Side-chain changes in an antibody Fv designed against a LysM domain-containing protein

The target was a LysM domain-containing protein from Coriobacteriia, possibly a single domain of it: MPQRRTYTVMGSRPYTCRAGDSFDLLAGQAYRHETMASAIIAENPDFCDVVLFDGGEVIDLPLVDRVDSPDTLPPWRR

The starting heavy and light chains, each numbered sequentially, were: VH: EVQLVQSGAEVKEPGSSVKVSCKASGGTFRNNYISWVRQAPGQGLEWMGVIGLIYLKRNYAQKFQGRVTITADESTTTVYMELSSLRSDDTALYYCARLIIKIDDSGIITAWLNPWGQGTLVTVSS VL: AIRMTQSPSSLSASVGDRVTITCRASQSSRTPVNWYQQKPGKAPKVLIYGTSNLQSGVPSRFSGSGSGTDFTLTISRLQPEDFATYYCQQRYSGVVSFGGGTKVEIK

The two are predicted to dock like this:
């Protein structure tokens, strides 16, 4: 069976939403997996019923390691 | 390979504050979340809060909101927990622990504590 | 915040017994549960993370399962060194919650 990819959360940064943003779009942009939208929602429960952002809302966007983050990178870039 | 070493035991008077340190070694300091958990004598585990070290973002348990402050000093790789307005029921063993957070492709988040510091006993005399 | 109700609060069992400890979350979610062992005078150590994943170095007699609100830790063949208190834990919406603990006593 295919293995699910897991990503380590290294922090969470504030992100100011633009008009027309959605959790799915942000997950696709941040993680290349729109199915990870529920991870952003789980970190932002006050916005859990938002379909499209109006713009200006501040959410916590989890920062994860990337597929091409080799072991030799400096610690602060992983 | 992360290791957490805490400051020594303290005896405090009611109404005072305590500041416990947690020195991290091994691994990448900034890539960690450090959580604080306490355990009163003969009781269970009680989560107090967490700090994310890249952006110094804090999240506190509602019970401790307003009394707990978690801070970090990257130059010494040390995290601090300060609890103010102490009372006798704050007598407990205070642990720091690294919170590991993982997200999978379906957006499921798993978050657990590993490793733990050795604990710091804080006794509030009545 | 999610309350975690752990049962039983204590149990006695013999070496070789199969032991099951349960943990119930106050709300159903897709959030996994983790399990810790704590021996007297020591910090907790993680046994199981993500409901069913065995931490490195933990004996295979420990296993975890569950979903929604109901989660279990199973020790398939209890050993003398398994005398300890066990805690479940979940993190939901940034808040970490522990069960009340289950003390396992060996007869």
């Amino acid at each position: 069976m295919p293995q699910r990819r897991t990503y380590t959360v290294m922090g969470s940064r504030p992100y100011t939403c633009r008009a027309g943003d959605s959790f799915d779009l942000l997950a696709g942009q941040a993680y290349r997996h729109e199915t990870m939208a529920s991870a952003i929602i789980a970190e932002n429960p006050d916005f859990c019923d938002v379909v499209l952002f109006d713009g200006g809302e501040v959410i916590d966007l989890p920062l994860v390691d990337r597929v091409d983050s080799p072991d030799t990178l400096p610690p602060w870039r992983r | 390979e992360v290791q957490l070493v805490q400051s020594g035991a303290e005896v405090k008077e009611p109404g005072s504050s305590v500041k416990v340190s947690c020195k991290a070694s091994g691994g990448t300091f900034r890539n960690n979340y450090i959580s604080w958990v306490r355990q009163a004598p003969g009781q269970g585990l009680e989560w107090m809060g967490v700090i994310g070290l890249i952006y110094l973002k804090r999240n506190y348990a509602q019970k401790f909101q307003g009394r707990v402050t978690i801070t970090a000093d990257e130059s010494t790789t040390t995290v601090y927990m300060e609890l103010s307005s102490l009372r006798s029921d704050d007598t407990a063993l205070y642990y720091c622990a690294r919170l590991i957070i993982k997200i999978d492709d379906s957006g499921i988040i798993t978050a657990w504590l590993n490793p733990w510091g050795q604990g710091t006993l804080v006794t509030v005399s009545s | 915040a999610i309350r975690m109700t752990q049962s039983p609060s204590s149990l006695s069992a013999s070496v070789g017994d199969r032991v099951t400890i349960t943990c119930r979350a106050s709300q159903s979610s897709r959030t996994p549960v983790n399990w810790y062992q704590q021996k007297p005078g020591k910090a907790p150590k993680v046994l199981i993370y993500g409901t069913s994943n065995l931490q490195s170095g933990v004996p295979s007699r420990f296993s975890g399962s569950g979903s929604g609100t109901d989660f279990t830790l199973t020790i398939s063949r209890l050993q003398p060194e398994d005398f300890a208190t066990y805690y479940c834990q979940q993190r939901y919406s940034g808040v970490v919650s522990f069960g009340g603990g289950t003390k396992v006593e060996i007869k």

All structures and binding effects described here were computed, and none was measured.

The first trial combined heavy Y33L in CDR-H1 with heavy I109F in CDR-H3. Y33 had rested against target V9 and G11, and I109 against the helical target residues A39 and E43. Computed binding fell sharply. No reliable complex was predicted, and either the lost ring or the added bulk could have been responsible.

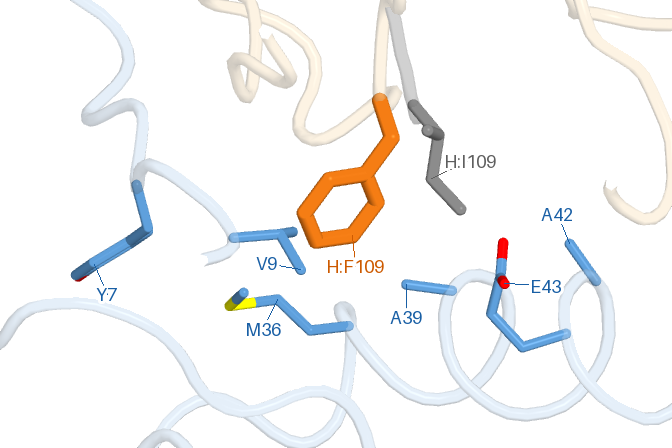
Heavy I109F near target A39 and E43, overlaid on the earlier pose, with the old side chain gray, the new one orange and target residues blue. Only one of the repeated predictions is pictured each time, with dashes for its possible hydrogen bonds; a bond that most other predictions lack is treated as absent in the text.

Trial 2 paired heavy T28V, at a CDR-H1 position without lasting target contact, with light R91A in CDR-L3, where the arginine formed a salt bridge to target E43. The pair was expected to reduce affinity. The binding mode became uncertain, plausibly because alanine left E43 without a partner.

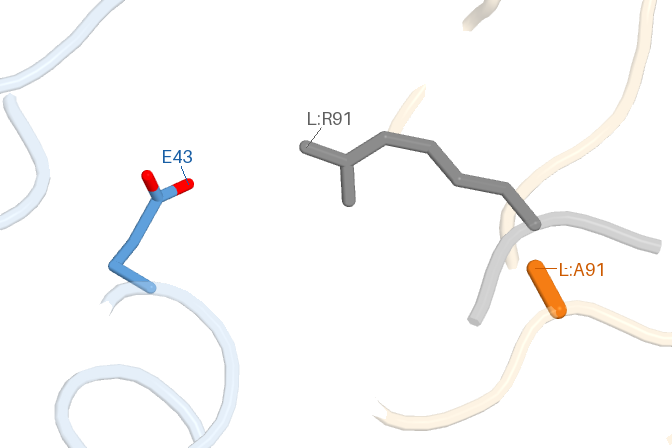
Light R91A beside target E43.

Trial 3 made the single change heavy G107F in CDR-H3, where the glycine backbone hydrogen-bonded to target S38. Computed binding went down steeply, and the Fv could not be placed with confidence. A backbone lying this close to the target helix probably left no room for a ring.

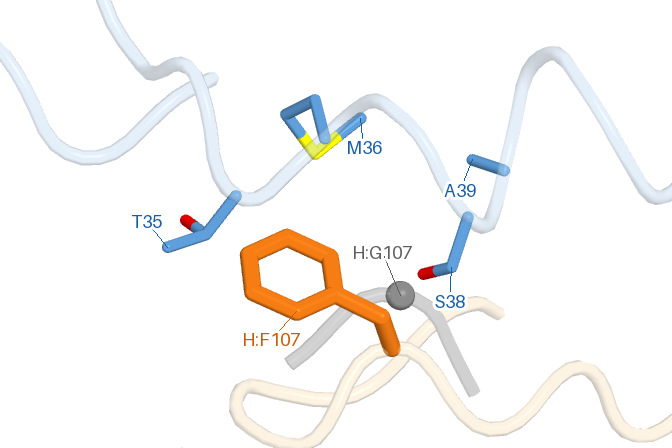
Heavy G107F near target T35, M36, S38 and A39.

In trial 4, heavy Y55L in CDR-H2 accompanied light S93N in CDR-L3. Y55 had lain against target S12 and R13, while S93 only grazed target A42 and P45. Predicted affinity was much lower. No dependable structure emerged, though leucine may have covered the target strand less well than a flat ring.

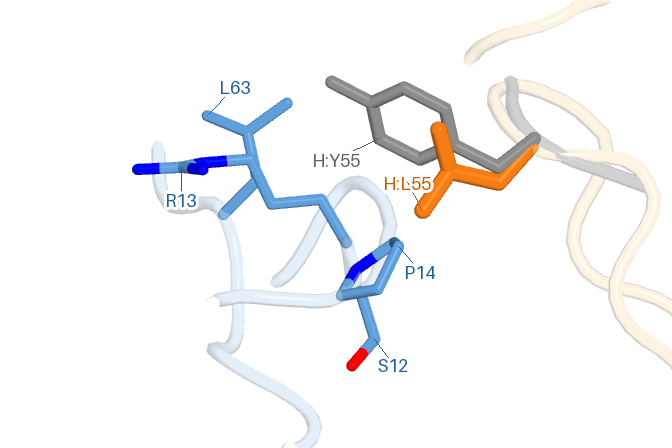
Heavy Y55L near target S12, R13 and P14, overlaid on the earlier pose.

Trial 5 joined heavy Y33N, at the contact with target V9 and G11, to heavy I103V in CDR-H3. I103 had paired its backbone with target Y7 and set its side chain against target V9, M36 and A39. A large drop in computed binding followed, with no settled pose. Both replacements were smaller and may have left nonpolar surface uncovered.

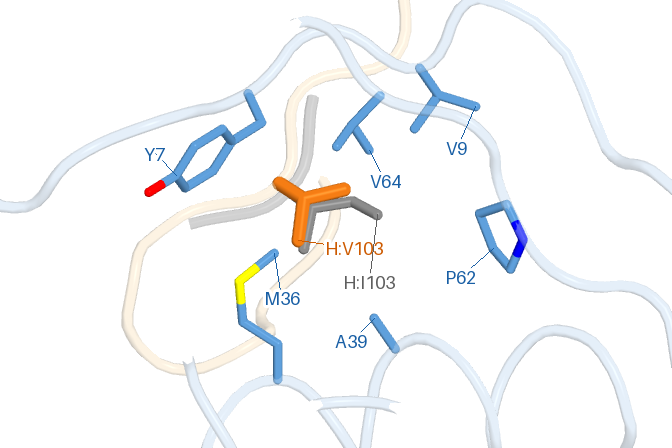
Heavy I103V near target V9, M36 and A39, overlaid on the earlier pose.

Trial 6 tested heavy I103L at that same hydrophobic patch, with light R91G replacing the partner of target E43. These changes were expected to reduce affinity greatly. The complex was poorly defined, so leucine's different branching could not be separated from the missing charge and added flexibility at light 91.

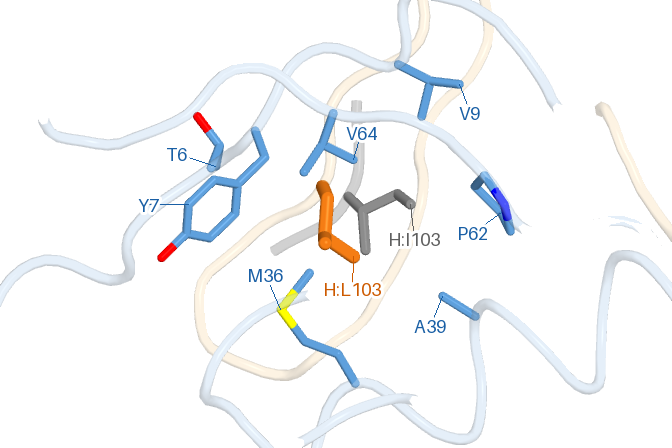
Heavy I103L near target Y7, V9, M36 and A39, overlaid on the earlier pose.

Trial 7 introduced heavy R30P, where the CDR-H1 arginine brushed target M10, and heavy G107L, at the backbone contact with target S38. Computed binding dropped far, leaving no trustworthy pose. As with phenylalanine, crowding at heavy 107 was a likely cause, although proline might also have distorted CDR-H1.

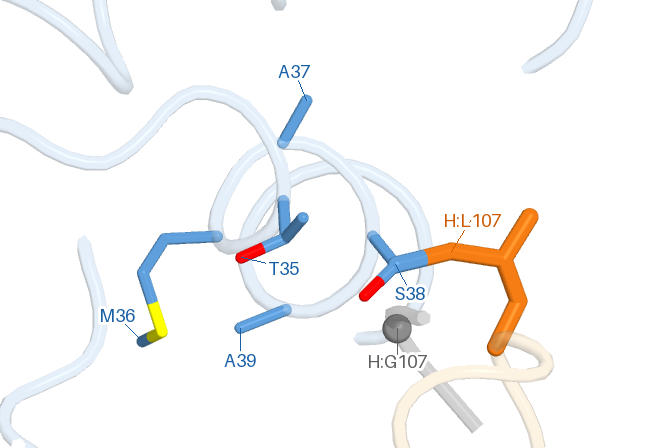
Heavy G107L near target T35, S38 and A39.

Trial 8 combined heavy Y33S, beside target V9 and G11, with heavy I103Y, against target V9, M36 and A39. Predicted affinity declined markedly, and the placement was again unreliable. Serine may have left a gap, while tyrosine may have overfilled the space occupied by isoleucine.

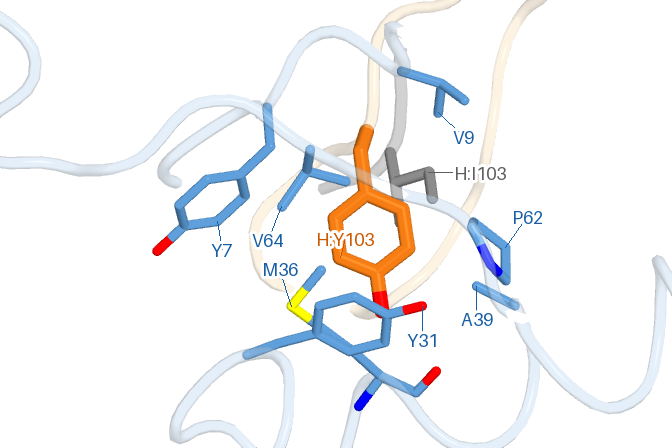
Heavy I103Y near target V9, M36 and A39, overlaid on the earlier pose.

In trial 9, heavy Y55F removed the hydroxyl from the ring beside target S12 and R13. Heavy S106K replaced a CDR-H3 serine that lightly touched target R4, T35 and S38. Computed binding went down. With no firm pose, the contacts could not show whether the missing hydroxyl or the new charge mattered more.

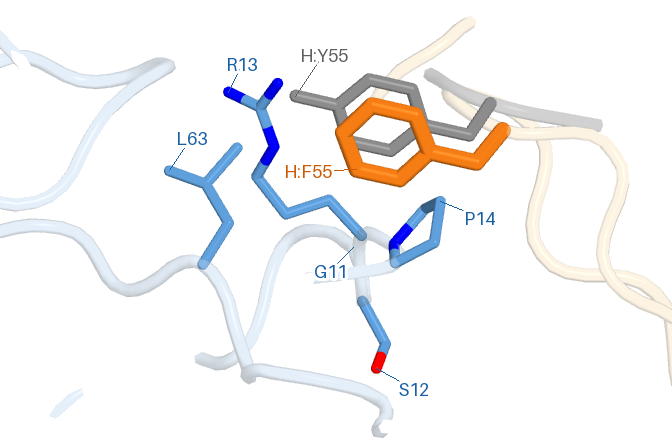
Heavy Y55F near target S12, R13 and P14.

Trial 10 placed threonines in CDR-H3 through heavy K102T and D104T. K102 had hydrogen-bonded to target T8, and D104 had skimmed target R4, R5, T6 and M36. Predicted affinity was essentially unchanged. T102 leaned on target T6 and T104 stayed peripheral, suggesting that neither original side chain was essential.

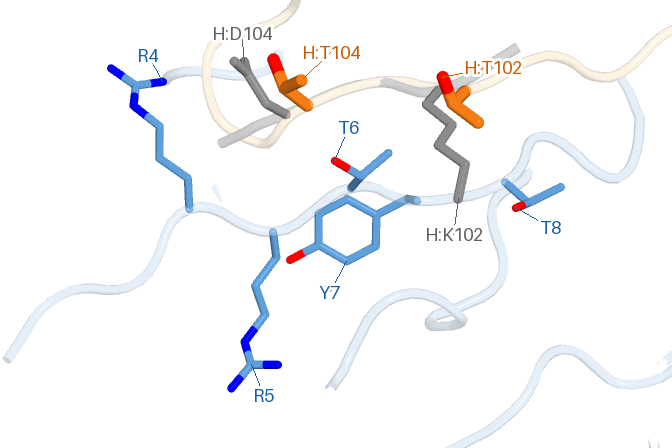
Heavy K102T and D104T along target R4 to T8.

Trial 11 examined heavy Y33L alone, replacing the ring against target V9 and G11. The change was expected to reduce affinity severely, and no credible complex was obtained. Leucine at this position was thus sufficient for a loss like that in trial 1. Hydrophobicity alone apparently could not replace tyrosine's flat face or hydroxyl.

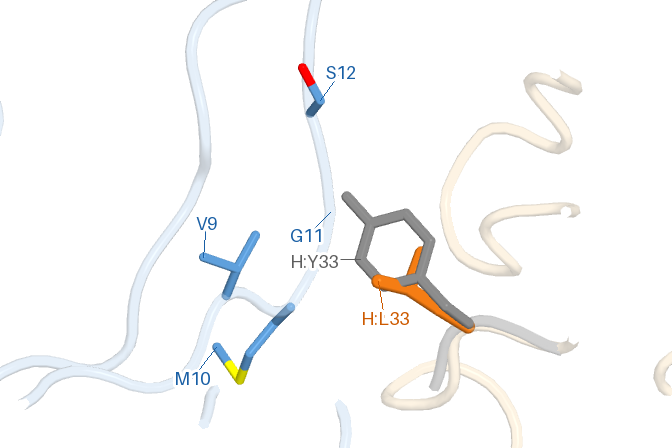
Heavy Y33L near target V9, G11 and S12, overlaid on the earlier pose.

Trial 12 made the CDR-H2 change heavy I54M, where isoleucine had contacted target M10. Computed binding went up, and this variant replaced the start as the best design so far. Methionine kept the M10 contact and also reached target L63, probably because its longer, unbranched side chain could span the two.

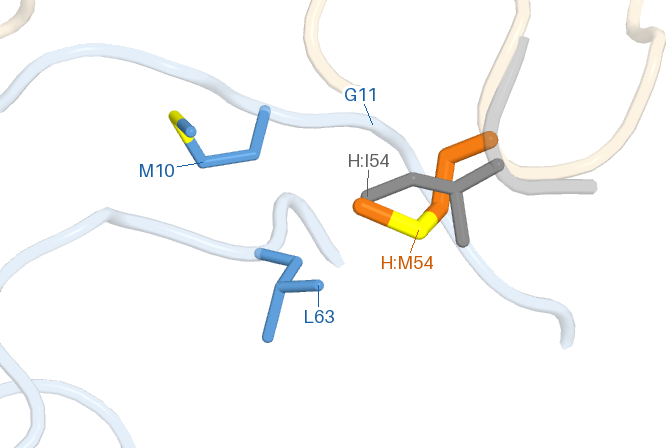
Heavy I54M with target M10, G11 and L63.

Trial 13 added light R91Y and G94Y to that design. R91 had formed the salt bridge with target E43, whereas G94, also in CDR-L3, had no persistent contact. The pair was expected to enhance affinity and was carried forward. Both rings lay against E43, with Y91 hydrogen-bonding to it and Y94 to target S12 and D60. Light S93 also settled against target P45. The tyrosines appeared to offer both surface coverage and polar partners, more than offsetting the lost salt bridge, although their separate contributions were unknown.

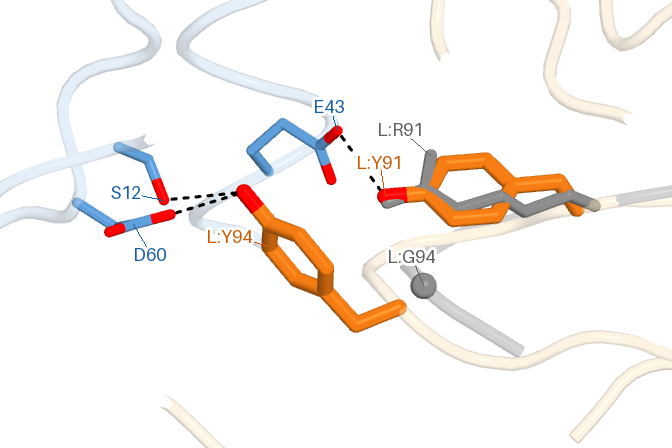
Light R91Y and G94Y with target S12, E43 and D60.

Trial 14 tested light Y92K, at a CDR-L3 tyrosine in marginal contact with target A42 and P45. Computed binding held about level, and the change was not kept. Lysine found no steady partner and light S93 lost its packing against P45, so this edge of the interface seemed tolerant.

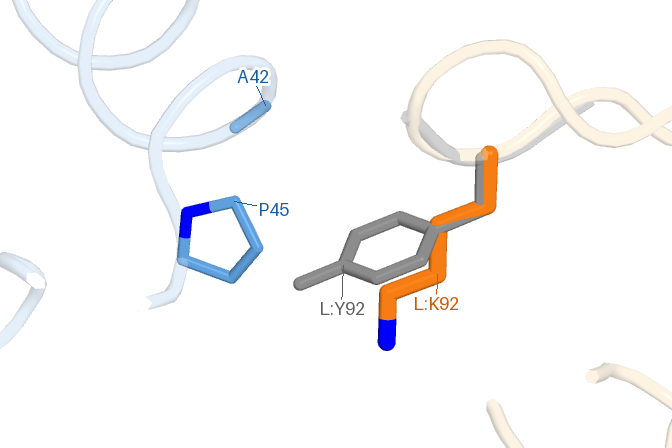
Light Y92K near target A42 and P45.

Trial 15 combined heavy K57R and S106R. K57, in CDR-H2, had formed a salt bridge with target D60, while S106 now hydrogen-bonded to target R4 and, through its backbone, to target S38. Predicted affinity hardly moved, and neither change was retained. R57 preserved the salt bridge and R106 the backbone bond. R106 also packed against the like-charged R4, which lost its salt bridge to heavy D104, so added contact may have balanced poorer electrostatics.

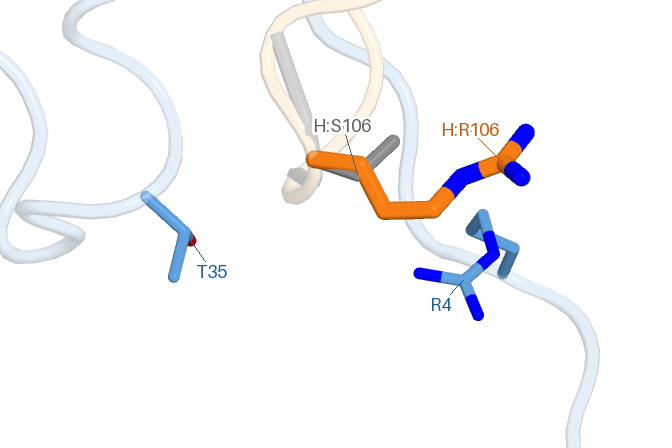
Heavy S106R near target R4 and T35.

Trial 16 paired heavy N31V in CDR-H1 with heavy I101K in CDR-H3. N31 had rested on target M10, and I101 had both packed against target V9 and paired with its backbone. Computed binding rose, making this the best design so far. V31 kept the M10 contact and gained a backbone hydrogen bond with target G11. K101 preserved both V9 interactions and added a salt bridge to target E43. Lysine's hydrocarbon stem probably stood in for isoleucine while its tip supplied the charge removed from light 91, but neither change was tested alone.

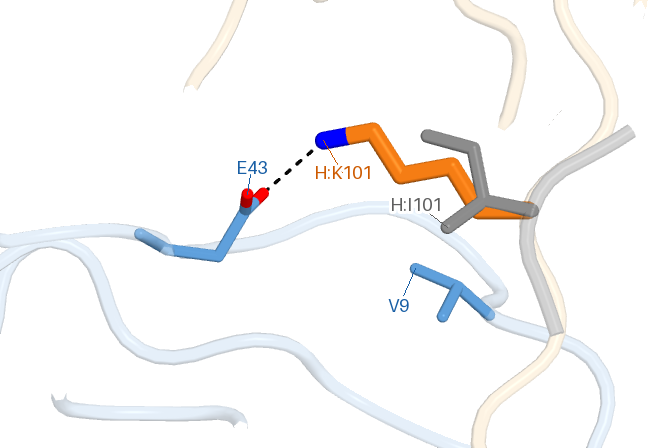
Heavy I101K with target V9 and E43.

Trial 17 made the change light S93R, where serine now hydrogen-bonded to the backbone of target A42 and touched target P45. This was expected to reduce affinity, and it was dropped. Arginine kept the P45 contact and formed a salt bridge with target D46, but lost the A42 bond. Hydrogen bonds from heavy V31 to target G11 and heavy Y33 to target S12 also disappeared, suggesting that the Fv had shifted at a cost greater than the gain.

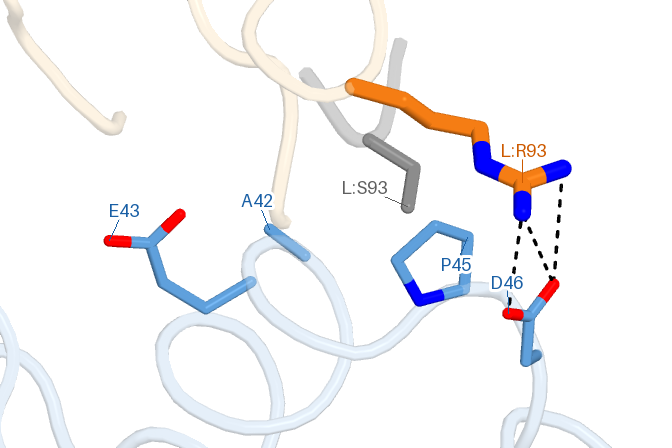
Light S93R near target A42, P45 and D46.

Trial 18 combined the reversion heavy M54I with heavy K102T. M54 had packed against target G11, S12 and L63, while K102 only skirted target T6 to V9. Computed binding fell substantially. T102 contacted T6, but I54 scarcely reached target M10, G11 and L63, and the heavy V31 and Y33 hydrogen bonds with G11 and S12 were lost. Trials 10 and 12 pointed to the reversion as the likelier cause, without isolating it here.

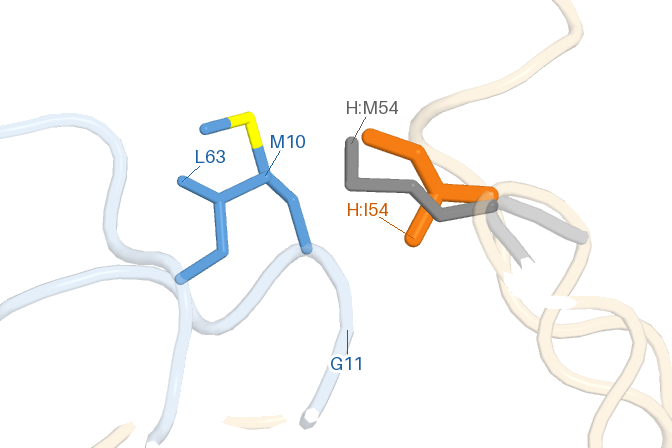
Heavy M54I near target M10, G11 and L63, with the earlier binder overlaid on the new pose.

The best design overall came from trial 16 and carried heavy N31V, I54M and I101K with light R91Y and G94Y. Its interface was confidently modelled, and its predicted affinity was far above that of the start.

Its sequences were: VH: EVQLVQSGAEVKEPGSSVKVSCKASGGTFRVNYISWVRQAPGQGLEWMGVIGLMYLKRNYAQKFQGRVTITADESTTTVYMELSSLRSDDTALYYCARLIKKIDDSGIITAWLNPWGQGTLVTVSS VL: AIRMTQSPSSLSASVGDRVTITCRASQSSRTPVNWYQQKPGKAPKVLIYGTSNLQSGVPSRFSGSGSGTDFTLTISRLQPEDFATYYCQQYYSYVVSFGGGTKVEIK

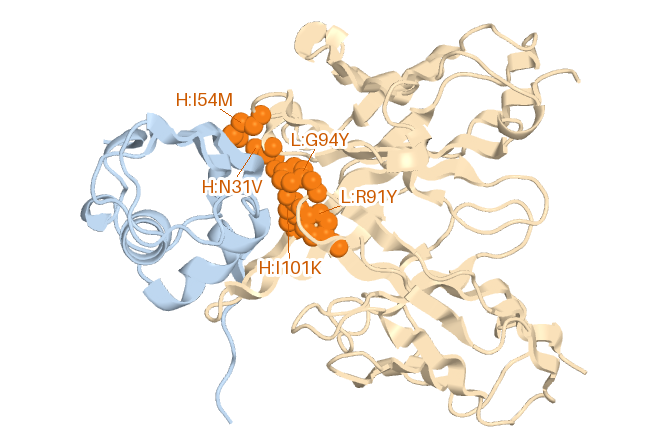
The final complex, with the target pale blue, the binder pale orange and side chains differing from the start as orange spheres.

The predictions favored a CDR-H3 that paired its backbone with target R5, Y7 and V9, with isoleucine at heavy 103 against target V9, M36 and A39, and glycine at heavy 107 beside the helix. Along target G11 to P14, they favored tyrosines at heavy 33 and 55 and a flexible methionine at heavy 54 that reached target L63. Heavy 31 suited valine against target M10. Acidic target E43 and D60 were well served by tyrosines at light 91 and 94, with lysine at heavy 101 for E43, although the evidence for these and for heavy 31, 55 and 103 came from paired changes. Light 92 and heavy 57, 104 and 106 appeared more permissive. The predictions argued against bulk at heavy 107, loss of the ring at heavy 33, and trading the short hydrogen bond of light S93 for a long arginine, even one that gained a salt bridge.